# A nanobody against a Kribbella carrier protein, question by question

Target, a phosphopantetheine-binding protein from Kribbella (possibly one domain of it): MTDLSTEATSADALLDDLRRHCYRPVLGDAQVGADDDFFALGADSIDLMRVVTAAQDHCRVDIDVAEFFEAPTLRRLAQIVERELAAGRVQAAS
Binder, the starting nanobody: QVQLQESGGGLVQAGGSLRLSCAASGQTSSIIAMGWFRQAPGKEREFVALIFWSTGSTYYADSVQGRFTISRDNAETTVYLQMNSLKPEDTAVYYCAAIALSPDGRRRFIDYWGQGTQVTVSS

Folding the sequences together gives this model.
């Protein structure tokens, strides 16, 4: 990616991090769009569980597998992670 | 490194409004969320609000839901907290916070903090 549109917008940072650490170990170096359906990329349910496990370990959050399965996109994974990161900070502030 | 600078604190009557601002500088491309925490004297720091860059999703503590609104500007390096219907129990030092991706591989996320701005709500 050589175009300047990939420069450092905060909007892409979490997606890129999840792609690198959660998607790539399962799917390889394929270019994955944020809204690409996980199963349309040639993966199966075991691969989906590997992504969930990687995301839980990487981000230190609990992920509802059913919620991800409903719309298995990188963007949905990011939404779930964001919600759990917020929840963790609410709890830590008790 | 990310640096955060708060502004907009002050003294306000109960029922009044105040708007806090927080400007981020430095390696802002690593930021995934910004928000606010508060700490009253002798109490533990308390979550107030958070906004995420990727989705624009916002999160609020129950004690401020419906009264406070977090937002960001179009440049997305500044976050605001609009505080309406203020109560004496909202009196605290308000800290801007950012969640950012860690540059080292050991931790995935790092929290950055501002120096704080005082909000005092008189009854």
């Amino acid at each position: 990616m050589t175009d300047l549109s990939t420069e450092a917008t905060s909007a892409d940072a979490l997606l890129d991090d999840l792609r690198r650490h959660c998607y790539r170990p399962v799917l390889g170096d394929a270019q994955v769009g944020a809204d690409d359906d996980f199963f349309a990329l040639g993966a199966d349910s075991i691969d989906l569980m590997r992504v969930v496990t990687a995301a839980q370990d990487h981000c230190r959050v609990d992920i509802d597998v059913a919620e991800f399965f409903e719309a298995p996109t990188l963007r949905r994974l990011a939404q779930i992670v964001e919600r759990e990161l917020a929840a963790g900070r609410v709890q830590a502030a008790s | 490194q990310v640096q955060l600078q708060e502004s907009g604190g002050g003294l306000v009557q109960a029922g009044g409004s105040l708007r806090l601002s927080c400007a981020a500088s430095g390696q802002t491309s690593s930021i995934i969320a910004m928000g606010w925490f508060r700490q009253a004297p002798g109490k533990e720091r308390e979550f107030v609000a958070l906004i995420f860059w990727s989705t624009g999703s916002t999160y609020y503590a129950d004690s401020v839901q419906g009264r406070f609104t977090i937002s960001r500007d179009n440049a997305e390096t500044t976050v605001y907290l609009q505080m309406n219907s203020l109560k004496p129990e909202d009196t605290a030092v308000y800290y801007c916070a950012a969640i950012a991706l860690s540059p080292d591989g050991r931790r995935r996320f790092i929290d950055y903090w501002g120096q704080g701005t005082q909000v005092t709500v008189s009854s």

Residues are counted sequentially along each chain. Every structure here is computed, and every verdict on binding is a prediction resting on a modelled interface, not a laboratory measurement.

## The site and the starting contacts

Which surface does the nanobody meet? Mostly helical target surface: A13, L14 and D17 near the start of the chain, H58 and C59 in the middle, and a long stretch from Q79 through E82, L85, A86 and R89 to V90. It mixes greasy patches with charged residues.

How does the starting binder sit there? Its CDR2 places F52 against target E82, L85 and A86, with T55 bonded to E82 and Y59 against A86. Its CDR3 places F109 among L14, C59 and L85, R108 on H58, and D111 in a salt bridge with R89. From CDR1, I32 packs on L14.

## CDR2 and CDR3 beside the target's E82–R89 stretch

What happens in the mutant F52→L + D111→L?

Prediction: this mutant is expected to bind far more weakly, so the starting design stays the incumbent. F52 filled a patch formed by target E82, L85 and A86, while D111 paired with R89. The model finds no reliable placement for either leucine. Leucine cannot replace aspartate's negative charge opposite R89, a plausible part of the loss, but the two replacements are not separated here.

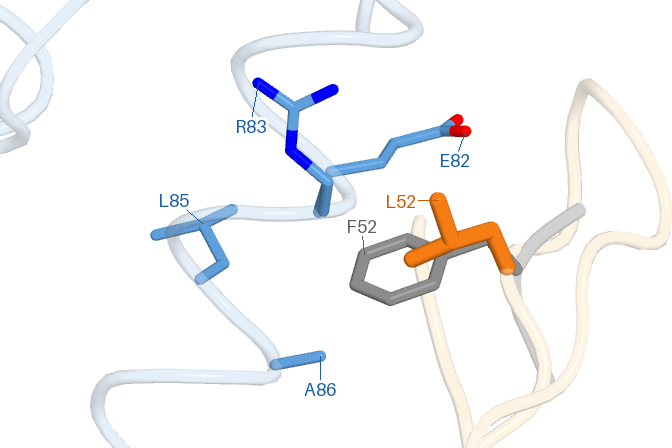
Close-up of F52→L on the earlier design's pose, with the old side chain gray, the new one orange and target residues E82, R83, L85 and A86 blue. Throughout, dashed lines are the polar contacts of just the one model drawn; the text goes by what most predictions agree on, which may be fewer bonds.

What does R107→M do, further along CDR3?

Prediction: the modelled interaction gets stronger, and the mutant becomes the incumbent. Neither the arginine nor the methionine holds a steady contact with the target, so the contacts do not explain the gain.

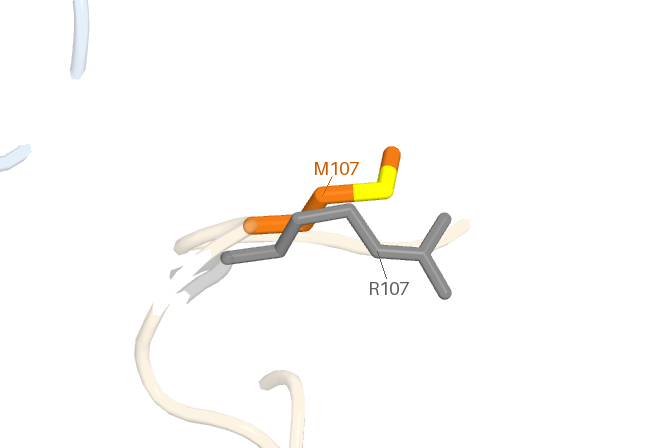
Close-up of R107→M, with no target residue close enough to be drawn.

## The CDR2 loop over R75, E82 and A86

How does Y59→F, at the far end of CDR2, compare with the incumbent?

Prediction: the replacement is expected to enhance affinity and is carried forward. Both rings rest on target R83 and A86, so the visible contacts are unchanged. The tyrosine hydroxyl had no recorded bond to the target, so shedding a polar group that gained nothing may help.

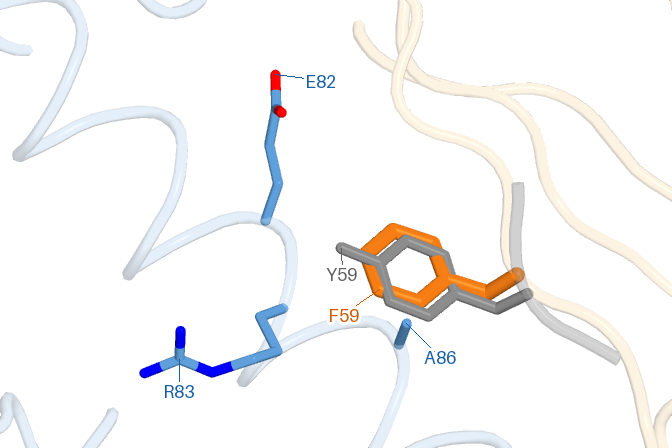
Close-up of Y59→F with target residues E82, R83 and A86.

And S54→A, in the middle of the same loop?

Prediction: the mutant is predicted to bind more tightly and takes over as the incumbent. S54 packed on target L15, and A54 still does. The backbone at 54 now also bonds with the backbone of A11 and reaches R75 and E82, while the neighbouring T55 adds a backbone bond to E82. A small, nonpolar side chain probably suits the contact with L15; the new bonds come from the loop's backbone, not from the methyl group.

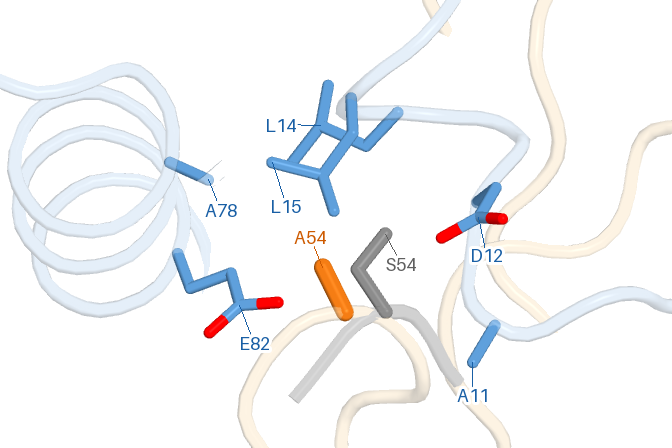
Close-up of S54→A with target residues A11, D12, L14, L15, A78 and E82.

What follows from T55→G + F59→Y, which trims one CDR2 residue and restores the tyrosine at another?

Prediction: affinity is expected to fall sharply, and the incumbent stands. T55 had packed on target Q79 and E82 and bonded to E82 through both side chain and backbone; G55 keeps no steady contact. Y59 still rests on R83 and A86, but the framework residue F37 loses R89. Glycine has no side chain with which to replace threonine's contacts, a likely contributor, though the pair leaves the blame unassigned.

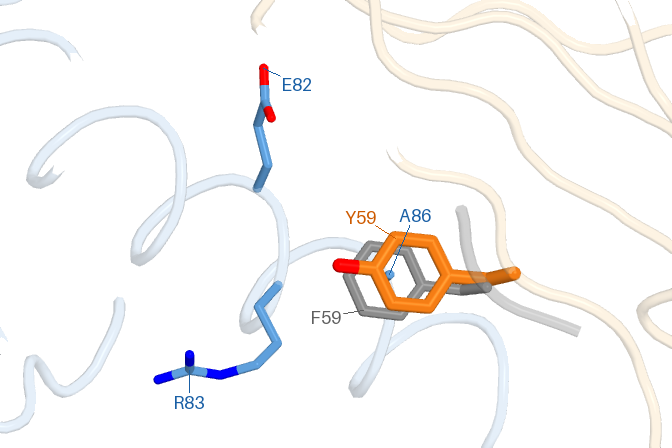
Close-up of F59→Y with target residues E82, R83 and A86.

What if histidine takes the central CDR2 position, as F52→H?

Prediction: the modelled interaction gets much weaker, and the mutant is set aside. F52 packs on target E82, L85 and A86, whereas H52 is not placed with any confidence. Histidine is smaller and more polar than phenylalanine, which probably suits the greasy L85 and A86 less well.

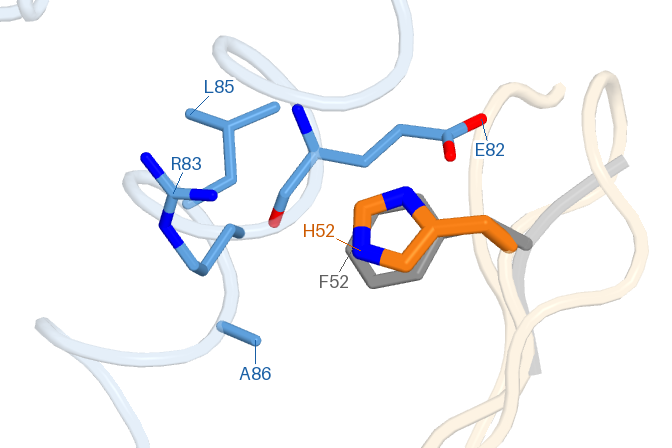
Close-up of F52→H on the earlier design's pose, with target residues E82, R83, L85 and A86.

How does T55→G + D111→S fare, touching CDR2 and CDR3 together?

Prediction: this mutant is predicted to bind far more weakly, and the incumbent is kept. At stake are T55's contacts with target Q79 and E82 and D111's salt bridge with R89. Neither new residue gets a dependable position. Serine carries no charge to pair with R89, and glycine offers no side chain; either could matter, and their shares are unknown.

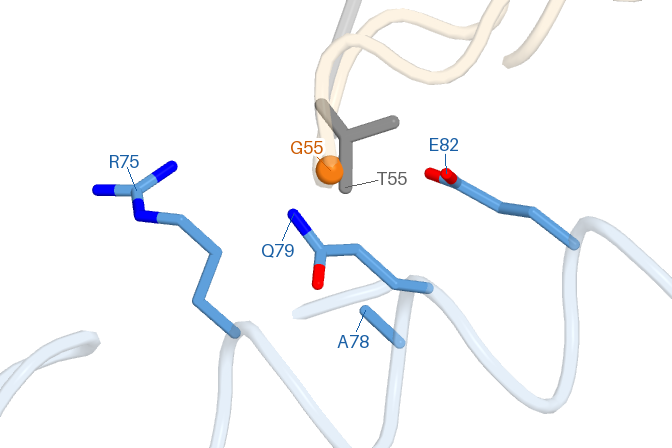
Close-up of T55→G with target residues R75, A78, Q79 and E82.

And T55→S, a smaller step at that CDR2 position?

Prediction: binding is expected to stay about the same, so the incumbent is unchanged. S55 keeps packing on target Q79 and keeps both its side-chain and backbone bonds to E82, losing only the packing on E82. Serine retains threonine's hydroxyl, which probably explains why so little changes.

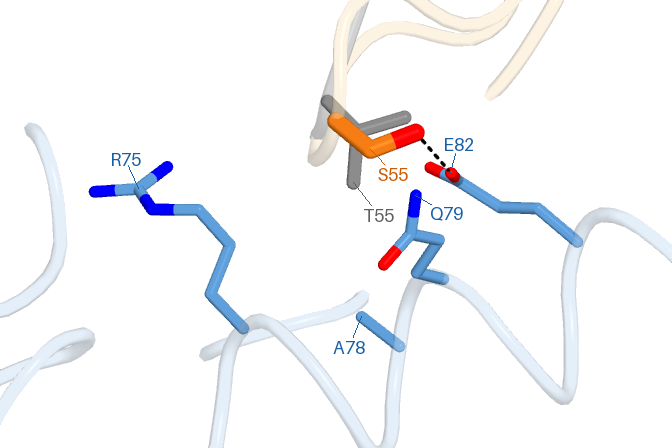
Close-up of T55→S with target residues R75, A78, Q79 and E82.

## CDR3 at R89, and CDR2 at R83 and R75

What does L101→V + D111→Y do within CDR3?

Prediction: the replacements are expected to reduce affinity greatly, and the incumbent remains. V101 still packs on target A13 and D17, as L101 did. Y111 gives up the salt bridge with R89 and packs on V90 instead. The whole pose shifts: the binder's W113 gains A93, while F47 loses V90 and I99 loses R89. Losing the negative charge opposite R89 is a plausible cause, but valine's share cannot be ruled out.

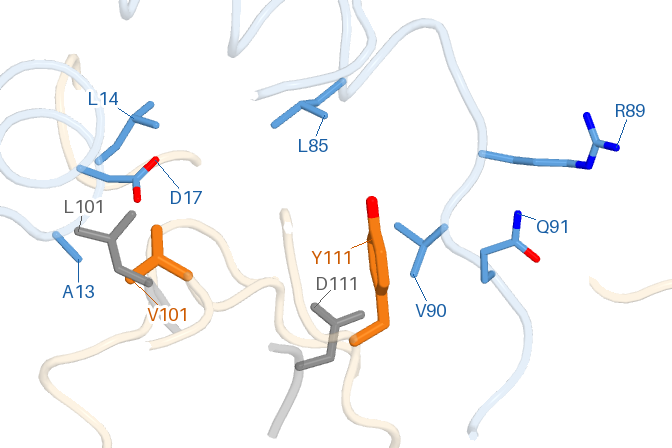
Close-up of L101→V + D111→Y with target residues A13, L14, D17, L85, R89, V90 and Q91.

Back in CDR2, what does F59→L change?

Prediction: the mutant is predicted to bind far more weakly and is not adopted. F59 lay on target R83 and A86; L59 only grazes A86 and V90, and the binder's F52 loses L85. Leucine is smaller and has no aromatic ring, so it probably covers this patch poorly.

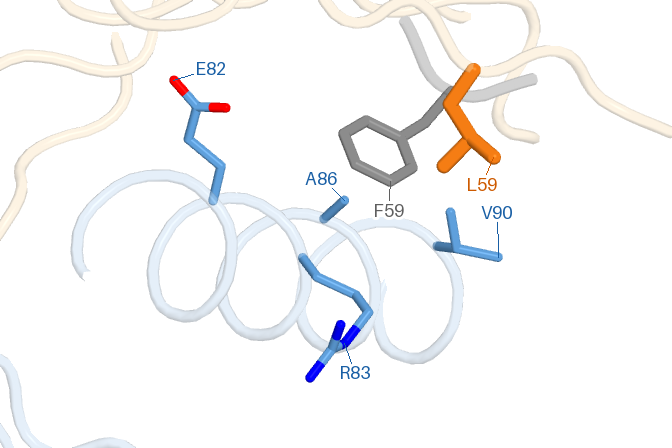
Close-up of F59→L with target residues E82, R83, A86 and V90.

What about a large aromatic residue in the middle of CDR2, A54→Y?

Prediction: the modelled interaction gets weaker, and the incumbent holds its place. Y54 packs on target L15, R75 and A78 and its side chain bonds to R75. In exchange, the backbone bonds that A54 made to A11, R75 and E82 disappear. The bulk of tyrosine probably disturbs the close fit of the loop, at a cost its new contacts do not repay.

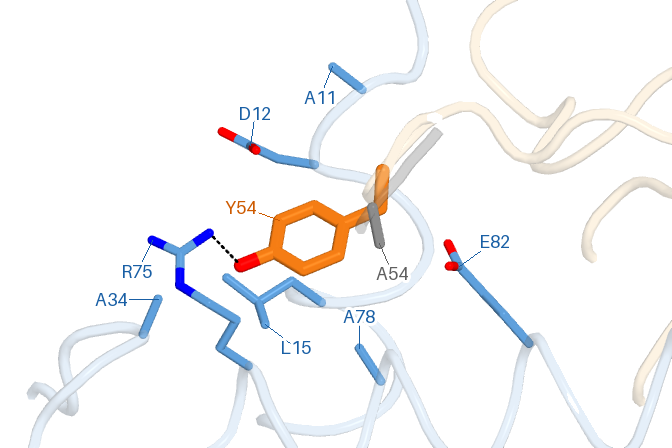
Close-up of A54→Y with target residues A11, D12, L15, A34, R75, A78 and E82.

How does a positive charge behave at the end of CDR2, in F59→K?

Prediction: this replacement is expected to reduce affinity by a wide margin, leaving the incumbent as it was. K59 leaves target R83 and A86 and packs on V90. Lysine lacks the ring and brings a positive charge near R83, which is also positive, so repulsion is a likely factor.

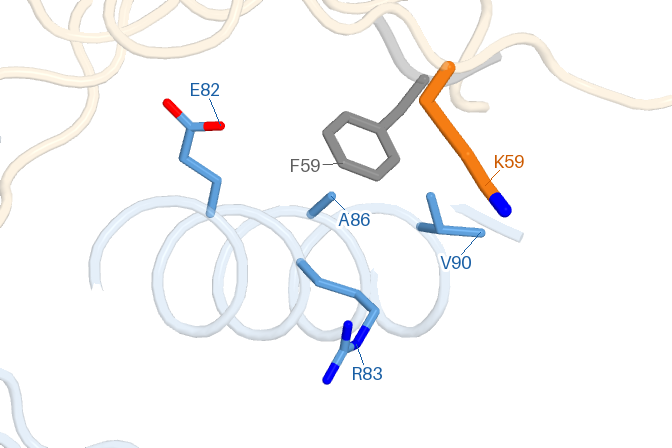
Close-up of F59→K with target residues E82, R83, A86 and V90.

## CDR1 by A13, CDR3 by H58, and the F52 patch

What does S30→R + R108→N do, with one replacement in CDR1 and one in CDR3?

Prediction: the mutant is predicted to bind more tightly and becomes the incumbent. S30 had no steady contact, and R30 only brushes target A13. R108 packed on H58 and bonded to both its side chain and its backbone; N108 keeps the packing and a bond to H58 but drops the one to the backbone. Asparagine is shorter and uncharged yet still able to hydrogen-bond, which may be enough here. The gain belongs to the pair.

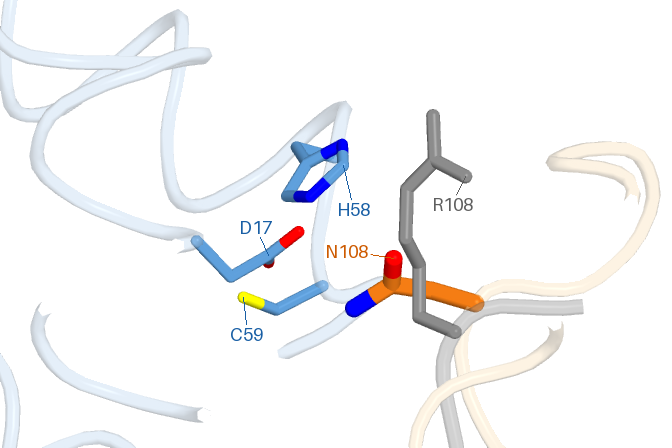
Close-up of R108→N with target residues D17, H58 and C59.

What of F52→E + F109→W, which alters an aromatic residue in each of CDR2 and CDR3?

Prediction: the modelled interaction gets far weaker, and the incumbent stays. F52 covered target E82, L85 and A86, and F109 sat among L14, C59 and L85. Neither replacement settles in a trustworthy position. A glutamate at 52 would put a negative charge near E82, also negative, which probably hurts; tryptophan's effect cannot be separated.

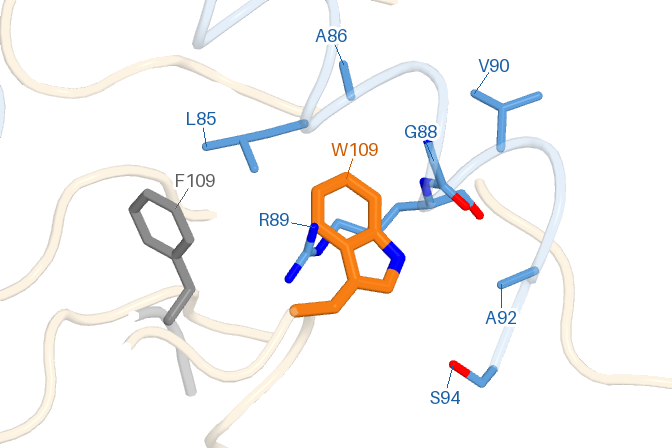
Close-up of F109→W on the earlier design's pose, with target residues L85, A86, G88, R89, V90, A92 and S94.

Can a long, greasy, ringless side chain serve in CDR2, as F52→M?

Prediction: the mutant is expected to bind much more weakly, so it is dropped. M52 still packs on target E82 but loses L85 and A86. Elsewhere in the binder, A54 loses L14 and N108 loses its bond to H58. Methionine is greasy but has no flat ring, which suggests that greasiness alone is not enough here.

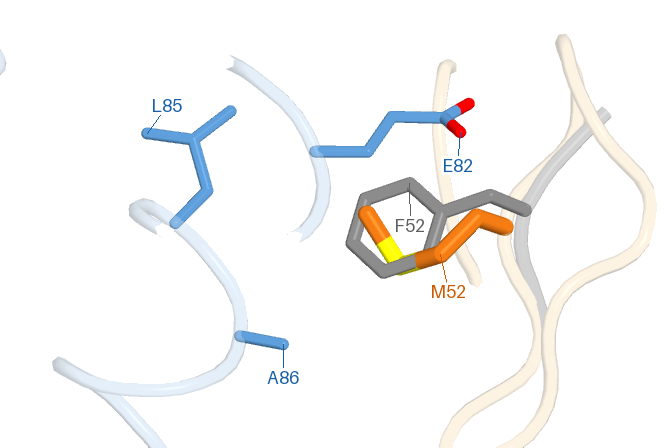
Close-up of F52→M with target residues E82, L85 and A86.

And I99→L, a swap of similar size in CDR3?

Prediction: affinity is expected to drop, and the incumbent is retained. L99 keeps target R89 and adds L85, yet the binder's N108 loses its bond to H58. The two side chains differ mainly in where they branch, and that small change of shape may disturb the neighbouring contact.

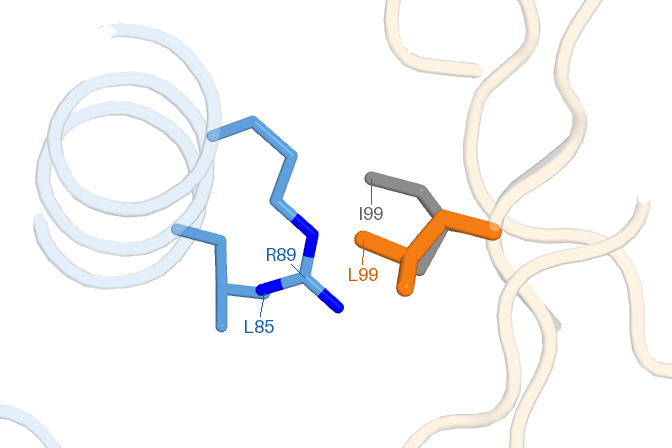
Close-up of I99→L with target residues L85 and R89.

## The assembled interface

Which design comes out best overall? The incumbent carrying S30→R, S54→A, Y59→F, R107→M and R108→N, which is predicted to bind far more tightly than the starting nanobody.

Final design: QVQLQESGGGLVQAGGSLRLSCAASGQTSRIIAMGWFRQAPGKEREFVALIFWATGSTFYADSVQGRFTISRDNAETTVYLQMNSLKPEDTAVYYCAAIALSPDGRMNFIDYWGQGTQVTVSS

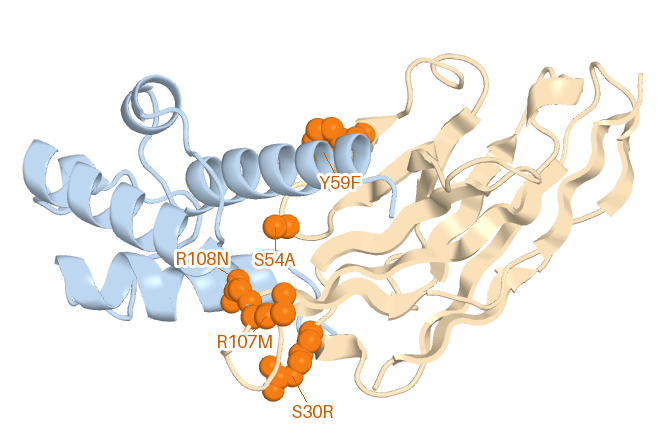
The whole final complex, with the target pale blue, the binder pale orange and the side chains that differ from the start shown as orange spheres.

## What this target wants from a binder

Which binder positions carry the interface? In CDR2, the predictions favor phenylalanine at 52, over target E82, L85 and A86; histidine and methionine both fail there on their own. Position 59 also wants an aromatic ring, over R83 and A86, with phenylalanine preferred to tyrosine; leucine and lysine each cost a great deal. Position 54 favors a small side chain, alanine over serine, and tyrosine is too much. Position 55 appears to want a small hydroxyl residue, threonine or serine, facing E82; glycine did badly, but only in company.

What does CDR3 need? An acidic residue at 111 opposite R89 looks valuable, though every mutant lacking it also carried another replacement. Isoleucine at 99 is favored over leucine. Asparagine at 108 can hold H58, although its benefit was seen only alongside arginine at 30. Phenylalanine at 109 fills a greasy pocket, but its one replacement was never tested alone. Methionine at 107 is favored for reasons the contacts do not show.

What should a designer avoid? By these predictions, polar or ringless side chains at 52, a positive charge at 59 near R83, and bulk at 54.